Scientist: The surface this antibody Fv covers is a mostly helical face of a phage tail assembly protein, with a polar loop at one edge.

The target sequence is: MANLSFNFNKIKRTYFNVTLKDGSVLQVKMPTKNTFGKVQALNRLQQDENADVGDVIDTMAGVMADCLSNNLNGIKVNAEQIADDYDIEEMTAFIAEYYEKFVGGIQNNPN

The starting heavy and light chains, each numbered sequentially, are: VH: QVQLQESGPGLVKPSETLSLTCTVSGYSLLSLGNWNWIRQPFGKGLEWMGYIGPFGGTEFNPSLKNRVTISRDTSKNQFSLKLSSVTAADTAVYYCARGSKRSGRWYWGQGTTVTVSS VL: DIQMTQSPSSLSASVGDRVTITCRASQDISKRLNWYQQKPGKAPKLLIYYTDKLESGVPSRFSGSGSGTDYTFTISSLQPEDIATYFCQQQYSDPLTFGGGTKLEIK

A model of the two together, with the target as the first chain:
């Protein structure tokens, strides 16, 4: 049996390079369990006939800001700035791509 | 105004994977609402197969979930169905559709016939 | 899963008749029910959503009503172009489910 070792500090980190509208680049880390929970809650909210569209948009901005704040750069992203600077299609595109990176990682590890 | 068009092979051999693509125009896959696949065996009722949501999450009919995959390519504004290990019972018209539980409204593609036969 | 029991399975009526089709859900679906018209070789066409809301461009002779588990679709005065199969669909809970359909004929 080969001598195998595992060091959490030596894991090659997968990150998602995101260029913000101001031109800055964040190295966004892969989703966590908490991020999954937020996306699932957002998906339920967007289907809720009683939810105000503004509340859905604000929640999207919060989720996007949380995902972007999970980065290797040590930068915190403000949800109000996201809500001011990004529209529904842009926020949806980012959230979906972020989610896909996590699902893609799971699919590439079949066992 | 939203238009959906199914495409893919009309004939699939037993045990193979059925693969279909829905091309969407007049509306973005990044809009709120769900992107569905539904099928209808000839002379029979409609069966919801599953959807992919705006954020990439999927839900599948439990009767089919071990065989169904739904995916999308947002750059092409397309979403796709794969159904594995098909049999003659999978012969049907396959529809893609946009459905919104929020509004209640649904928009359907025209359907494409898939026959499973040797 | 929510089962949708649609009746009758087939119906024959004359032009001008009032036609009534029913769907019963196996549990309360809180009015989250659509009605579709399907002509041979065509995709389903949405007529009514949320129990009683008429889709744009659908003639006013079509209507719907109901609550809880019991829902009704009505054509007030049947026209020749209404020959089709009609389906209900619940969208209260996944998996989304459809009624078995009602084939409507004129004679």
């Amino acid at each position: 049996m080969a001598n195998l070792s595992f060091n959490f500090n030596k894991i090659k980190r997968t990150y998602f390079n995101v260029t913000l509208k101001d031109g800055s680049v964040l190295q966004v880390k892969m989703p966590t369990k908490n991020t999954f929970g937020k996306v699932q809650a957002l998906n339920r909210l967007q289907q809720d006939e009683n939810a105000d569209v503004g509340d859905v948009i604000d929640t999207m901005a919060g989720v996007m800001a949380d995902c972007l704040s999970n980065n290797l750069n040590g930068i915190k992203v403000n949800a109000e700035q996201i809500a001011d600077d990004y529209d529904i299609e842009e926020m949806t595109a980012f959230i979906a791509e972020y989610y896909e990176k996590f699902v893609g990682g799971i699919q590439n590890n079949p066992n | 105004q939203v238009q959906l068009q199914e495409s893919g092979p009309g004939l699939v051999k037993p045990s193979e994977t059925l693969s279909l693509t829905c091309t969407v125009s007049g509306y973005s896959l990044l809009s709120l609402g769900n992107w569905n696949w539904i099928r209808q065996p000839f002379g029979k009722g409609l069966e919801w197969m599953g959807y992919i949501g705006p954020f990439g999450g999927t839900e599948f009919n439990p009767s089919l979930k071990n065989r169904v995959t739904i995916s999308r390519d947002t750059s092409k504004n397309q979403f796709s169905l794969k159904l594995s290990s098909v049999t003659a019972a999978d012969t049907a018209v396959y529809y893609c559709a946009r459905g919104s539980k929020r509004s209640g409204r649904w928009y359907w593609g025209q359907g494409t016939t898939v026959t499973v036969s040797s | 899963d929510i089962q949708m029991t649609q009746s009758p399975s087939s119906l024959s009526a004359s032009v001008g008749d009032r036609v009534t089709i029913t769907c019963r859900a196996s549990q309360d679906i809180s009015k989250r029910l659509n009605w579709y018209q399907q002509k041979p070789g065509k995709a389903p066409k949405l007529l009514i959503y949320y129990t009683d809301k008429l889709e744009s461009g659908v003639p006013s002779r079509f209507s719907g009503s109901g609550s809880g588990t019991d829902y009704t679709f009505t054509i007030s005065s049947l026209q020749p172009e209404d020959i089709a199969t009609y389906f209900c669909q619940q969208q209260y809970s996944d998996p989304l489910t459809f009624g078995g359909g009602t084939k409507l004929e004129i004679k």

Colleague: All structures and effects on binding here come from computational prediction, not laboratory measurement.

Scientist: With the starting design as the template, is heavy-chain F55→Y worth it?

Colleague: Probably not; binding is predicted to fall. F55 nestles among target L42, N43, Q46, M60, T92 and I95, while the variant has no reliable placement. This largely hydrophobic pocket may not accommodate an added hydroxyl.

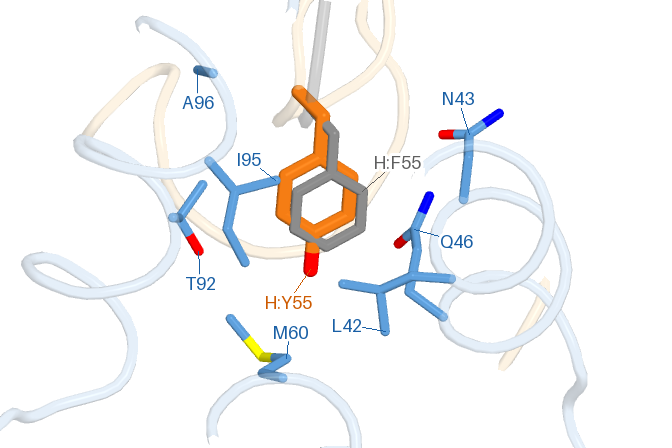
Heavy-chain F55→Y near target L42, M60 and I95, with the old side chain gray, the new one orange and target residues blue. Here and below, any dashes link polar atoms that lie close in one sampled model; the description keeps to bonds found in a majority of the models.

Scientist: Is heavy-chain N34→H/light-chain Y50→M expected to increase affinity?

Colleague: No, a decrease is expected. N34 hydrogen-bonds to target Q47, and Y50 to target E49. Methionine lacks tyrosine's hydroxyl and histidine changes the bonding geometry, but the variant's pose is too uncertain to blame either.

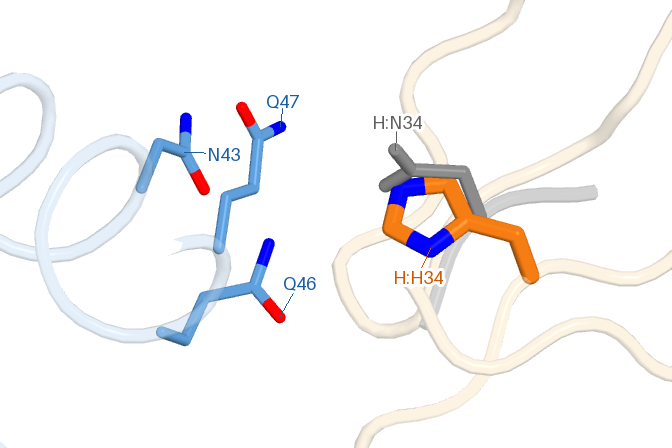
Heavy-chain N34→H with target N43, Q46 and Q47.

Scientist: Would heavy-chain K101→R/light-chain R32→Y bind better or worse than the template?

Colleague: Worse, by prediction. K101 hydrogen-bonds to target Q47, and R32 forms a salt bridge with target E49. The new contacts are unresolved, though tyrosine lacks the charge for that bridge.

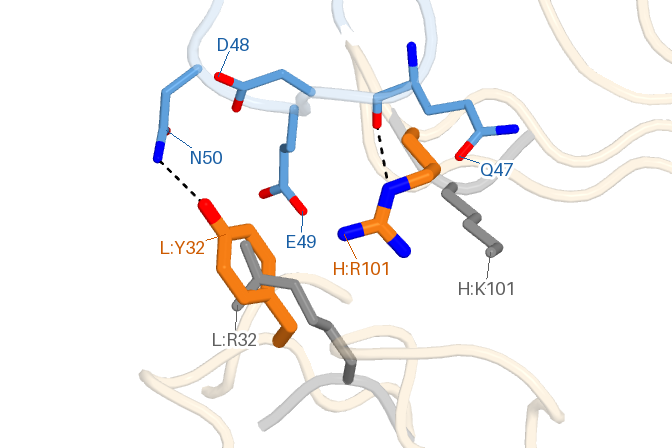
Heavy-chain K101→R/light-chain R32→Y with target Q47 through N50.

Scientist: Does heavy-chain Y51→V/light-chain Y50→N raise, lower or preserve binding?

Colleague: It lowers predicted binding, leaving no dependable pose. Y51 only grazes target Q47, whereas Y50 lies against target E49. Both replacements are shorter and may not reach.

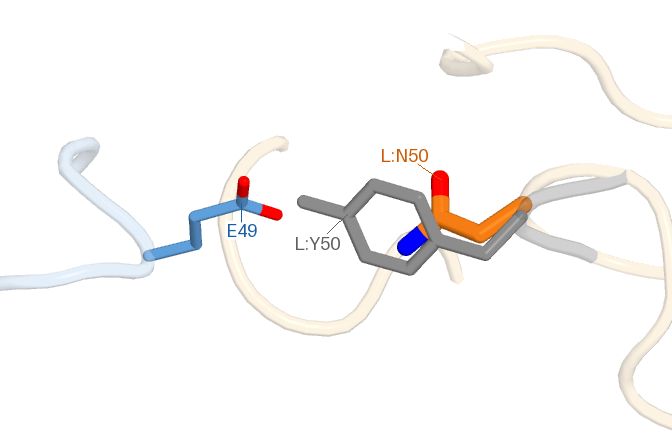
Light-chain Y50→N beside target E49, with the variant overlaid on the template's pose.

Scientist: Is it fair to say heavy-chain L29→I/G33→A outperforms the template?

Colleague: No, it is predicted to underperform. L29 has no consistent target contact, and G33 bonds to target Q46 through its backbone. With the variant's position uncertain, the contacts don't explain the decline.

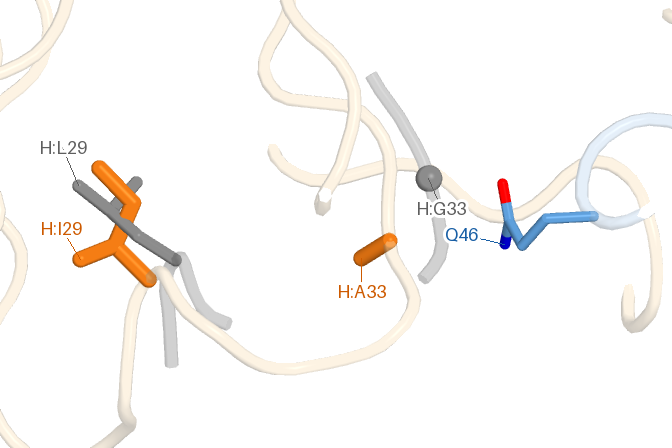
Heavy-chain L29→I/G33→A near target Q46.

Scientist: Does heavy-chain Y51→I/light-chain Y50→D enhance binding?

Colleague: No, modelled binding drops and the pose is unclear. Both tyrosines go again, and aspartate puts a negative charge where Y50 meets target E49. Repulsion is possible, but the trials with neutral replacements also lose.

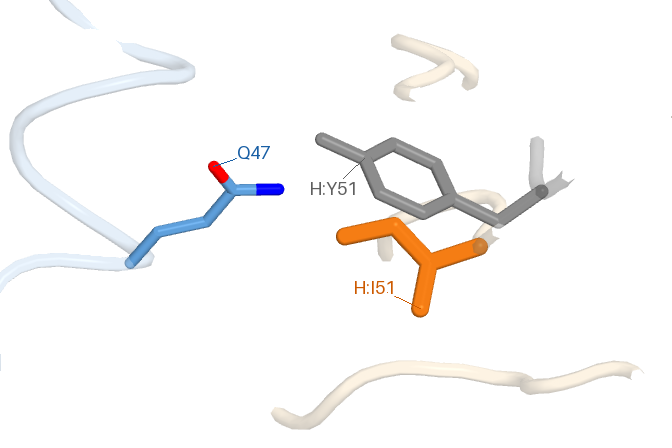
Heavy-chain Y51→I beside target Q47.

Scientist: What about heavy-chain L30→F/G56→P? Worth it?

Colleague: Probably, yes. A gain in binding is predicted, so this becomes the template. F30 keeps leucine's contacts with target E89, T92 and A93. Where G56 merely brushes target A96 and Y99, proline rests against Y99 and E100. Heavy-chain G57 gains a backbone hydrogen bond to target N43, and heavy-chain R72 a salt bridge with target E100. Proline may steady this CDR-H2 loop, though neither substitution is isolated.

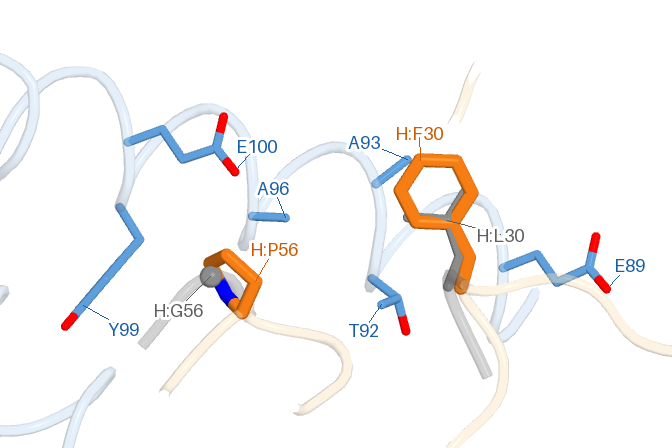
Heavy-chain L30→F/G56→P with target E89, T92, A93, Y99 and E100.

Scientist: Should heavy-chain S28→A/light-chain R32→H increase affinity?

Colleague: No, a large decrease is expected. S28 just skims target E89, but R32 pairs with target E49 and hydrogen-bonds to target N50. No clear pose emerges; shorter, mostly neutral histidine may be a poor stand-in for arginine.

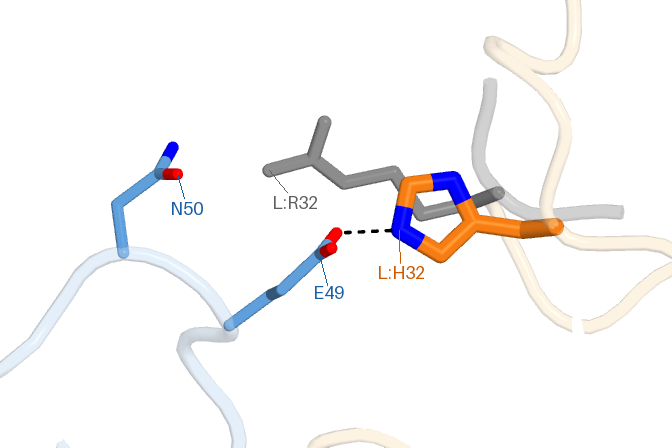
Light-chain R32→H with target E49 and N50.

Scientist: Would heavy-chain F55→Y/R102→P bind better or worse?

Colleague: Far worse in the prediction, with no settled placement. The tyrosine is already unfavorable alone. R102, in CDR-H3, also hydrogen-bonds to the backbone of target D48 and A51, which proline cannot do.

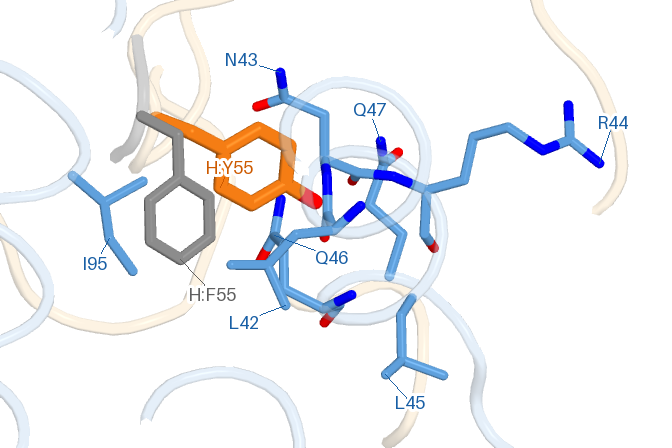
Heavy-chain F55→Y near target L42, Q46 and I95, with the variant overlaid on the template's pose.

Scientist: Does heavy-chain K101→N raise, lower or preserve binding?

Colleague: It is predicted to lower it. Lysine lies along target Q47 and hydrogen-bonds to it. Asparagine's contacts are uncertain, but it gives up both reach and charge.

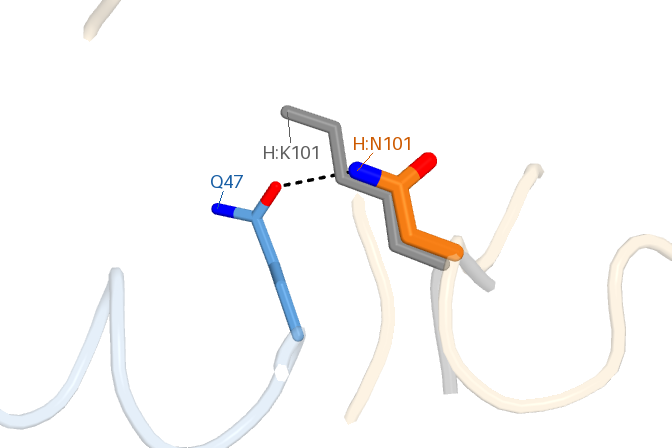
Heavy-chain K101→N beside target Q47.

Scientist: Does heavy-chain Y51→S outperform the template?

Colleague: No, its computed binding is weaker and its pose doubtful. In this template Y51 hydrogen-bonds to target Q47. Serine keeps a hydroxyl, but probably holds it too far away.

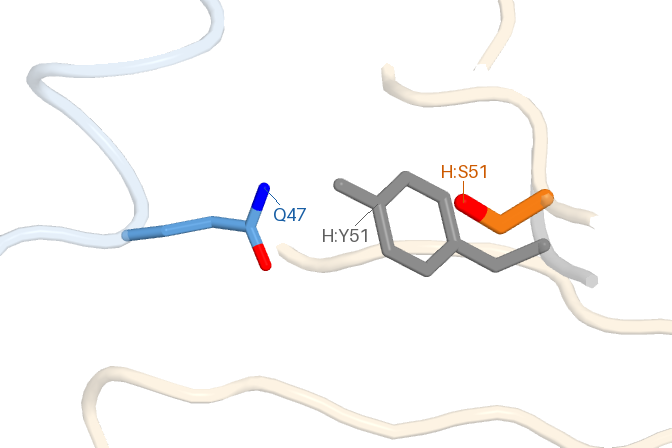
Heavy-chain Y51→S beside target Q47.

Scientist: Does heavy-chain F55→W/G57→S enhance binding?

Colleague: No, predicted binding falls sharply, and the variant cannot be placed reliably. Tryptophan may overfill F55's pocket, or serine may disturb G57's backbone bond to target N43.

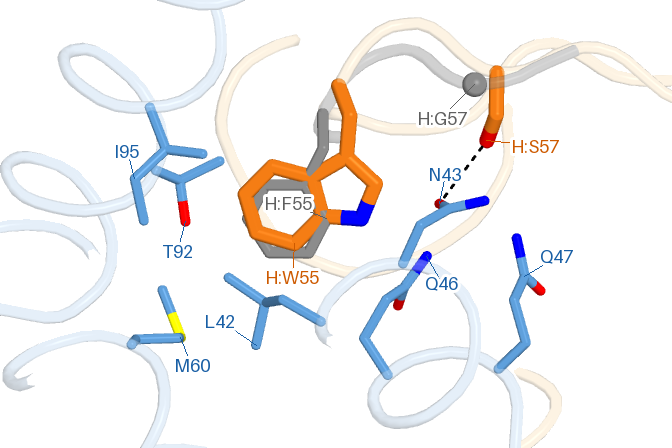
Heavy-chain F55→W/G57→S with target L42, N43, M60 and I95.

Scientist: Is heavy-chain L32→Y worthwhile?

Colleague: Probably not; a steep loss of binding is predicted. Leucine lightly contacts target Q46, V56, M60, I88 and T92. Tyrosine yields no trustworthy pose, perhaps being too large or polar for that recess.

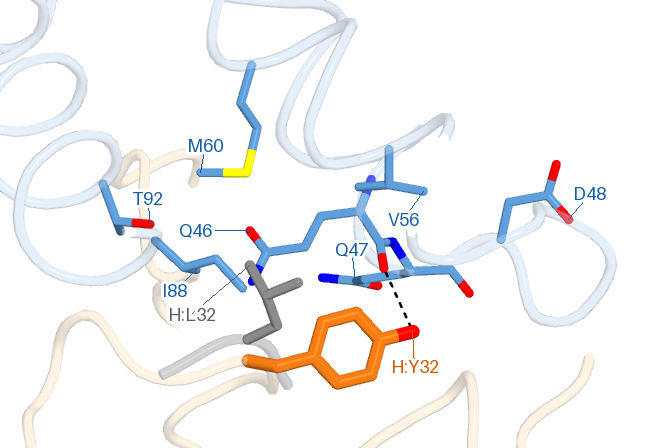
Heavy-chain L32→Y with target Q46, V56, M60, I88 and T92.

Scientist: Is heavy-chain F30→E/P54→E expected to increase affinity?

Colleague: No, a large drop is expected. F30 covers target E89, T92 and A93, and P54 leans against target Q46. The new arrangement is unresolved, but both sites trade a nonpolar side chain for a negative one, one near acidic E89.

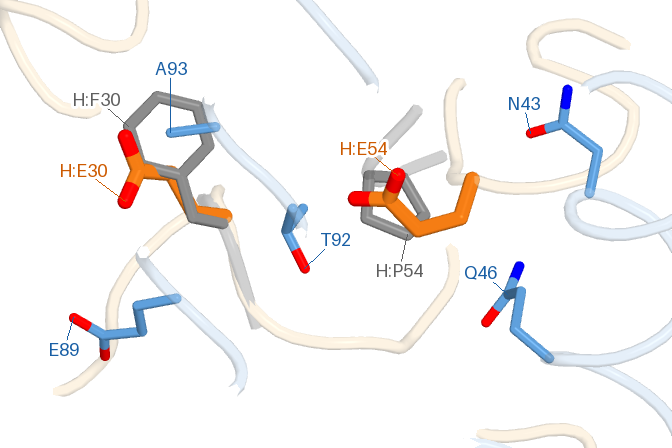
Heavy-chain F30→E/P54→E near target Q46, E89 and T92, with the variant overlaid on the template's pose.

Scientist: And heavy-chain F30→V/Y51→R, better or worse?

Colleague: Much worse, as modelled, and without a convincing pose. Valine may cover too little of target E89, T92 and A93, while arginine may not reproduce Y51's bond to target Q47.

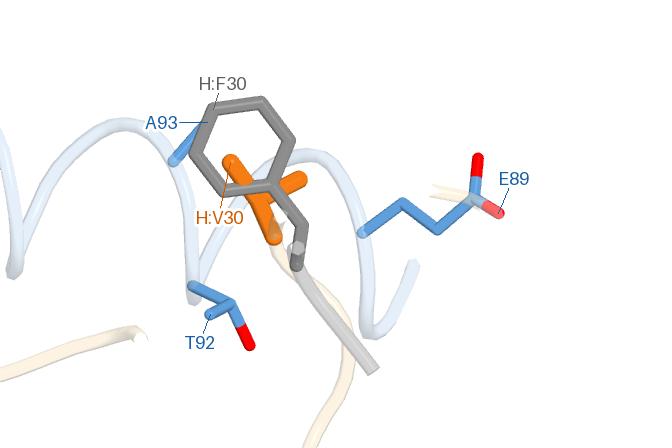
Heavy-chain F30→V with target E89, T92 and A93.

Scientist: What does heavy-chain G57→L/K101→F do to binding?

Colleague: It lowers predicted binding. L57 trades the backbone bond for side-chain contact with target V39, Q40, N43 and Y99. F101 leaves target Q47 for Q46 and V56. Despite further nonpolar contacts elsewhere, heavy-chain F55 loses contact with target Q46, heavy-chain R102 its bond to target D48, and light-chain R32 its packing against target E49. Those losses may outweigh the gains.

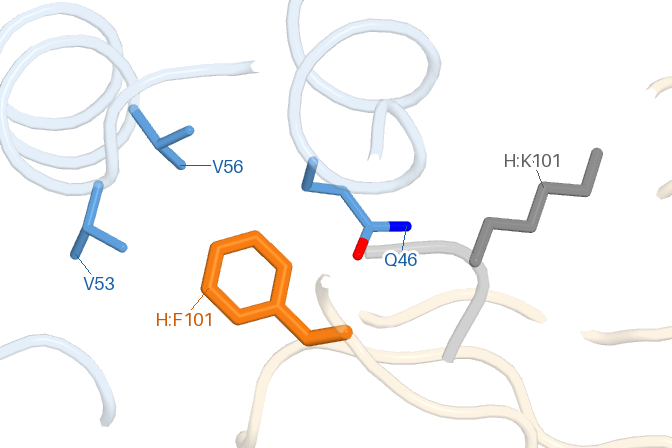
Heavy-chain K101→F with target Q46, V53 and V56, with the template overlaid on the variant's pose.

Scientist: Does heavy-chain F30→L/G33→H outperform the template?

Colleague: Yes, it is predicted to, and becomes the new template. The restored leucine keeps the same contacts. H33 only brushes target Q46, and the backbone bond from G33 is replaced by one from heavy-chain L32, which also settles against target M60. Heavy-chain Y51 sits closer against target Q47, while heavy-chain N34 and K101 lose bonds to target Q46 and Q47, respectively. CDR-H1 may be better seated, but the credit can't be divided.

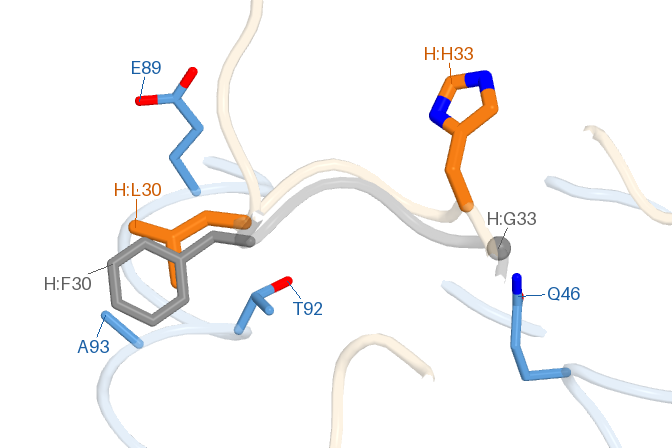
Heavy-chain F30→L/G33→H with target Q46, E89, T92 and A93.

Scientist: Does heavy-chain G57→F enhance binding?

Colleague: Yes, greatly, according to the prediction, so it is kept. In place of glycine's backbone bond to target N43, the ring lies against target F36, V39, Q40, N43 and Y99. Burying this partly aromatic patch plausibly outweighs small losses, including heavy-chain P56's contact with target E100 and heavy-chain K101's with target Q47. Leucine reaches much of the same patch, but comes paired with K101→F in an earlier template, so the two can't be compared directly.

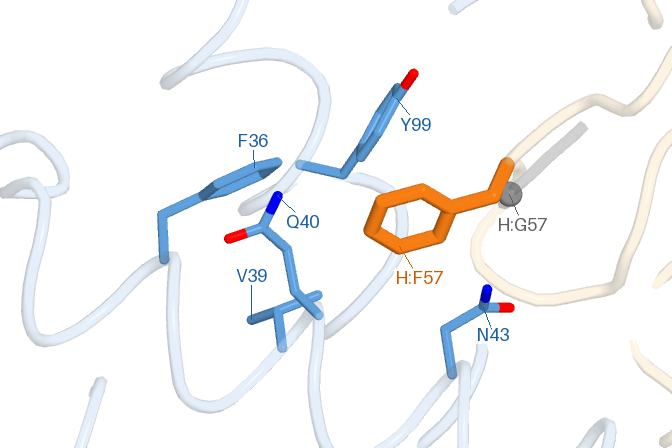
Heavy-chain G57→F with target F36, V39, Q40, N43 and Y99.

Scientist: Which design is best overall?

Colleague: That one, carrying heavy-chain G33→H/G56→P/G57→F with the light chain unchanged. It is predicted to bind far better than the start, with a confidently modelled interface.

Its sequences are: VH: QVQLQESGPGLVKPSETLSLTCTVSGYSLLSLHNWNWIRQPFGKGLEWMGYIGPFPFTEFNPSLKNRVTISRDTSKNQFSLKLSSVTAADTAVYYCARGSKRSGRWYWGQGTTVTVSS VL: DIQMTQSPSSLSASVGDRVTITCRASQDISKRLNWYQQKPGKAPKLLIYYTDKLESGVPSRFSGSGSGTDYTFTISSLQPEDIATYFCQQQYSDPLTFGGGTKLEIK

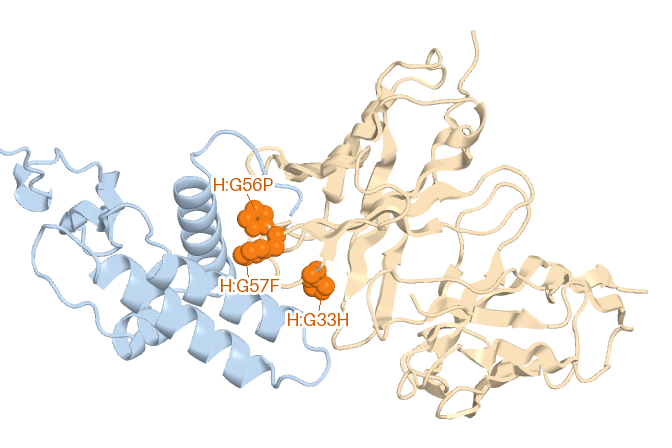
The final complex, with the target pale blue, the binder pale orange and side chains that differ from the start as orange spheres.

Scientist: So what does this target want from a binder?

Colleague: The predictions favor well-fitted nonpolar side chains against the helices. Heavy-chain F55 fills the pocket around target L42, M60 and I95, F57 covers the patch around target F36 and Y99, and P56 meets target A96 and Y99. Heavy-chain L32 suits the recess by target M60 and I88, and leucine or phenylalanine at heavy-chain 30 covers target T92 and A93.

Toward the loop, they favor hydrogen-bonding side chains with enough reach: heavy-chain N34 and Y51 for target Q47, heavy-chain R102 for the backbone of target A51, and light-chain R32 for target E49 and N50.

They argue against tyrosine at heavy-chain 32 or 55, serine at heavy-chain 51 and asparagine at heavy-chain 101. Less certainly, since the evidence comes from paired substitutions, they disfavor acidic side chains at heavy-chain 30 or 54 and replacing light-chain R32 or Y50.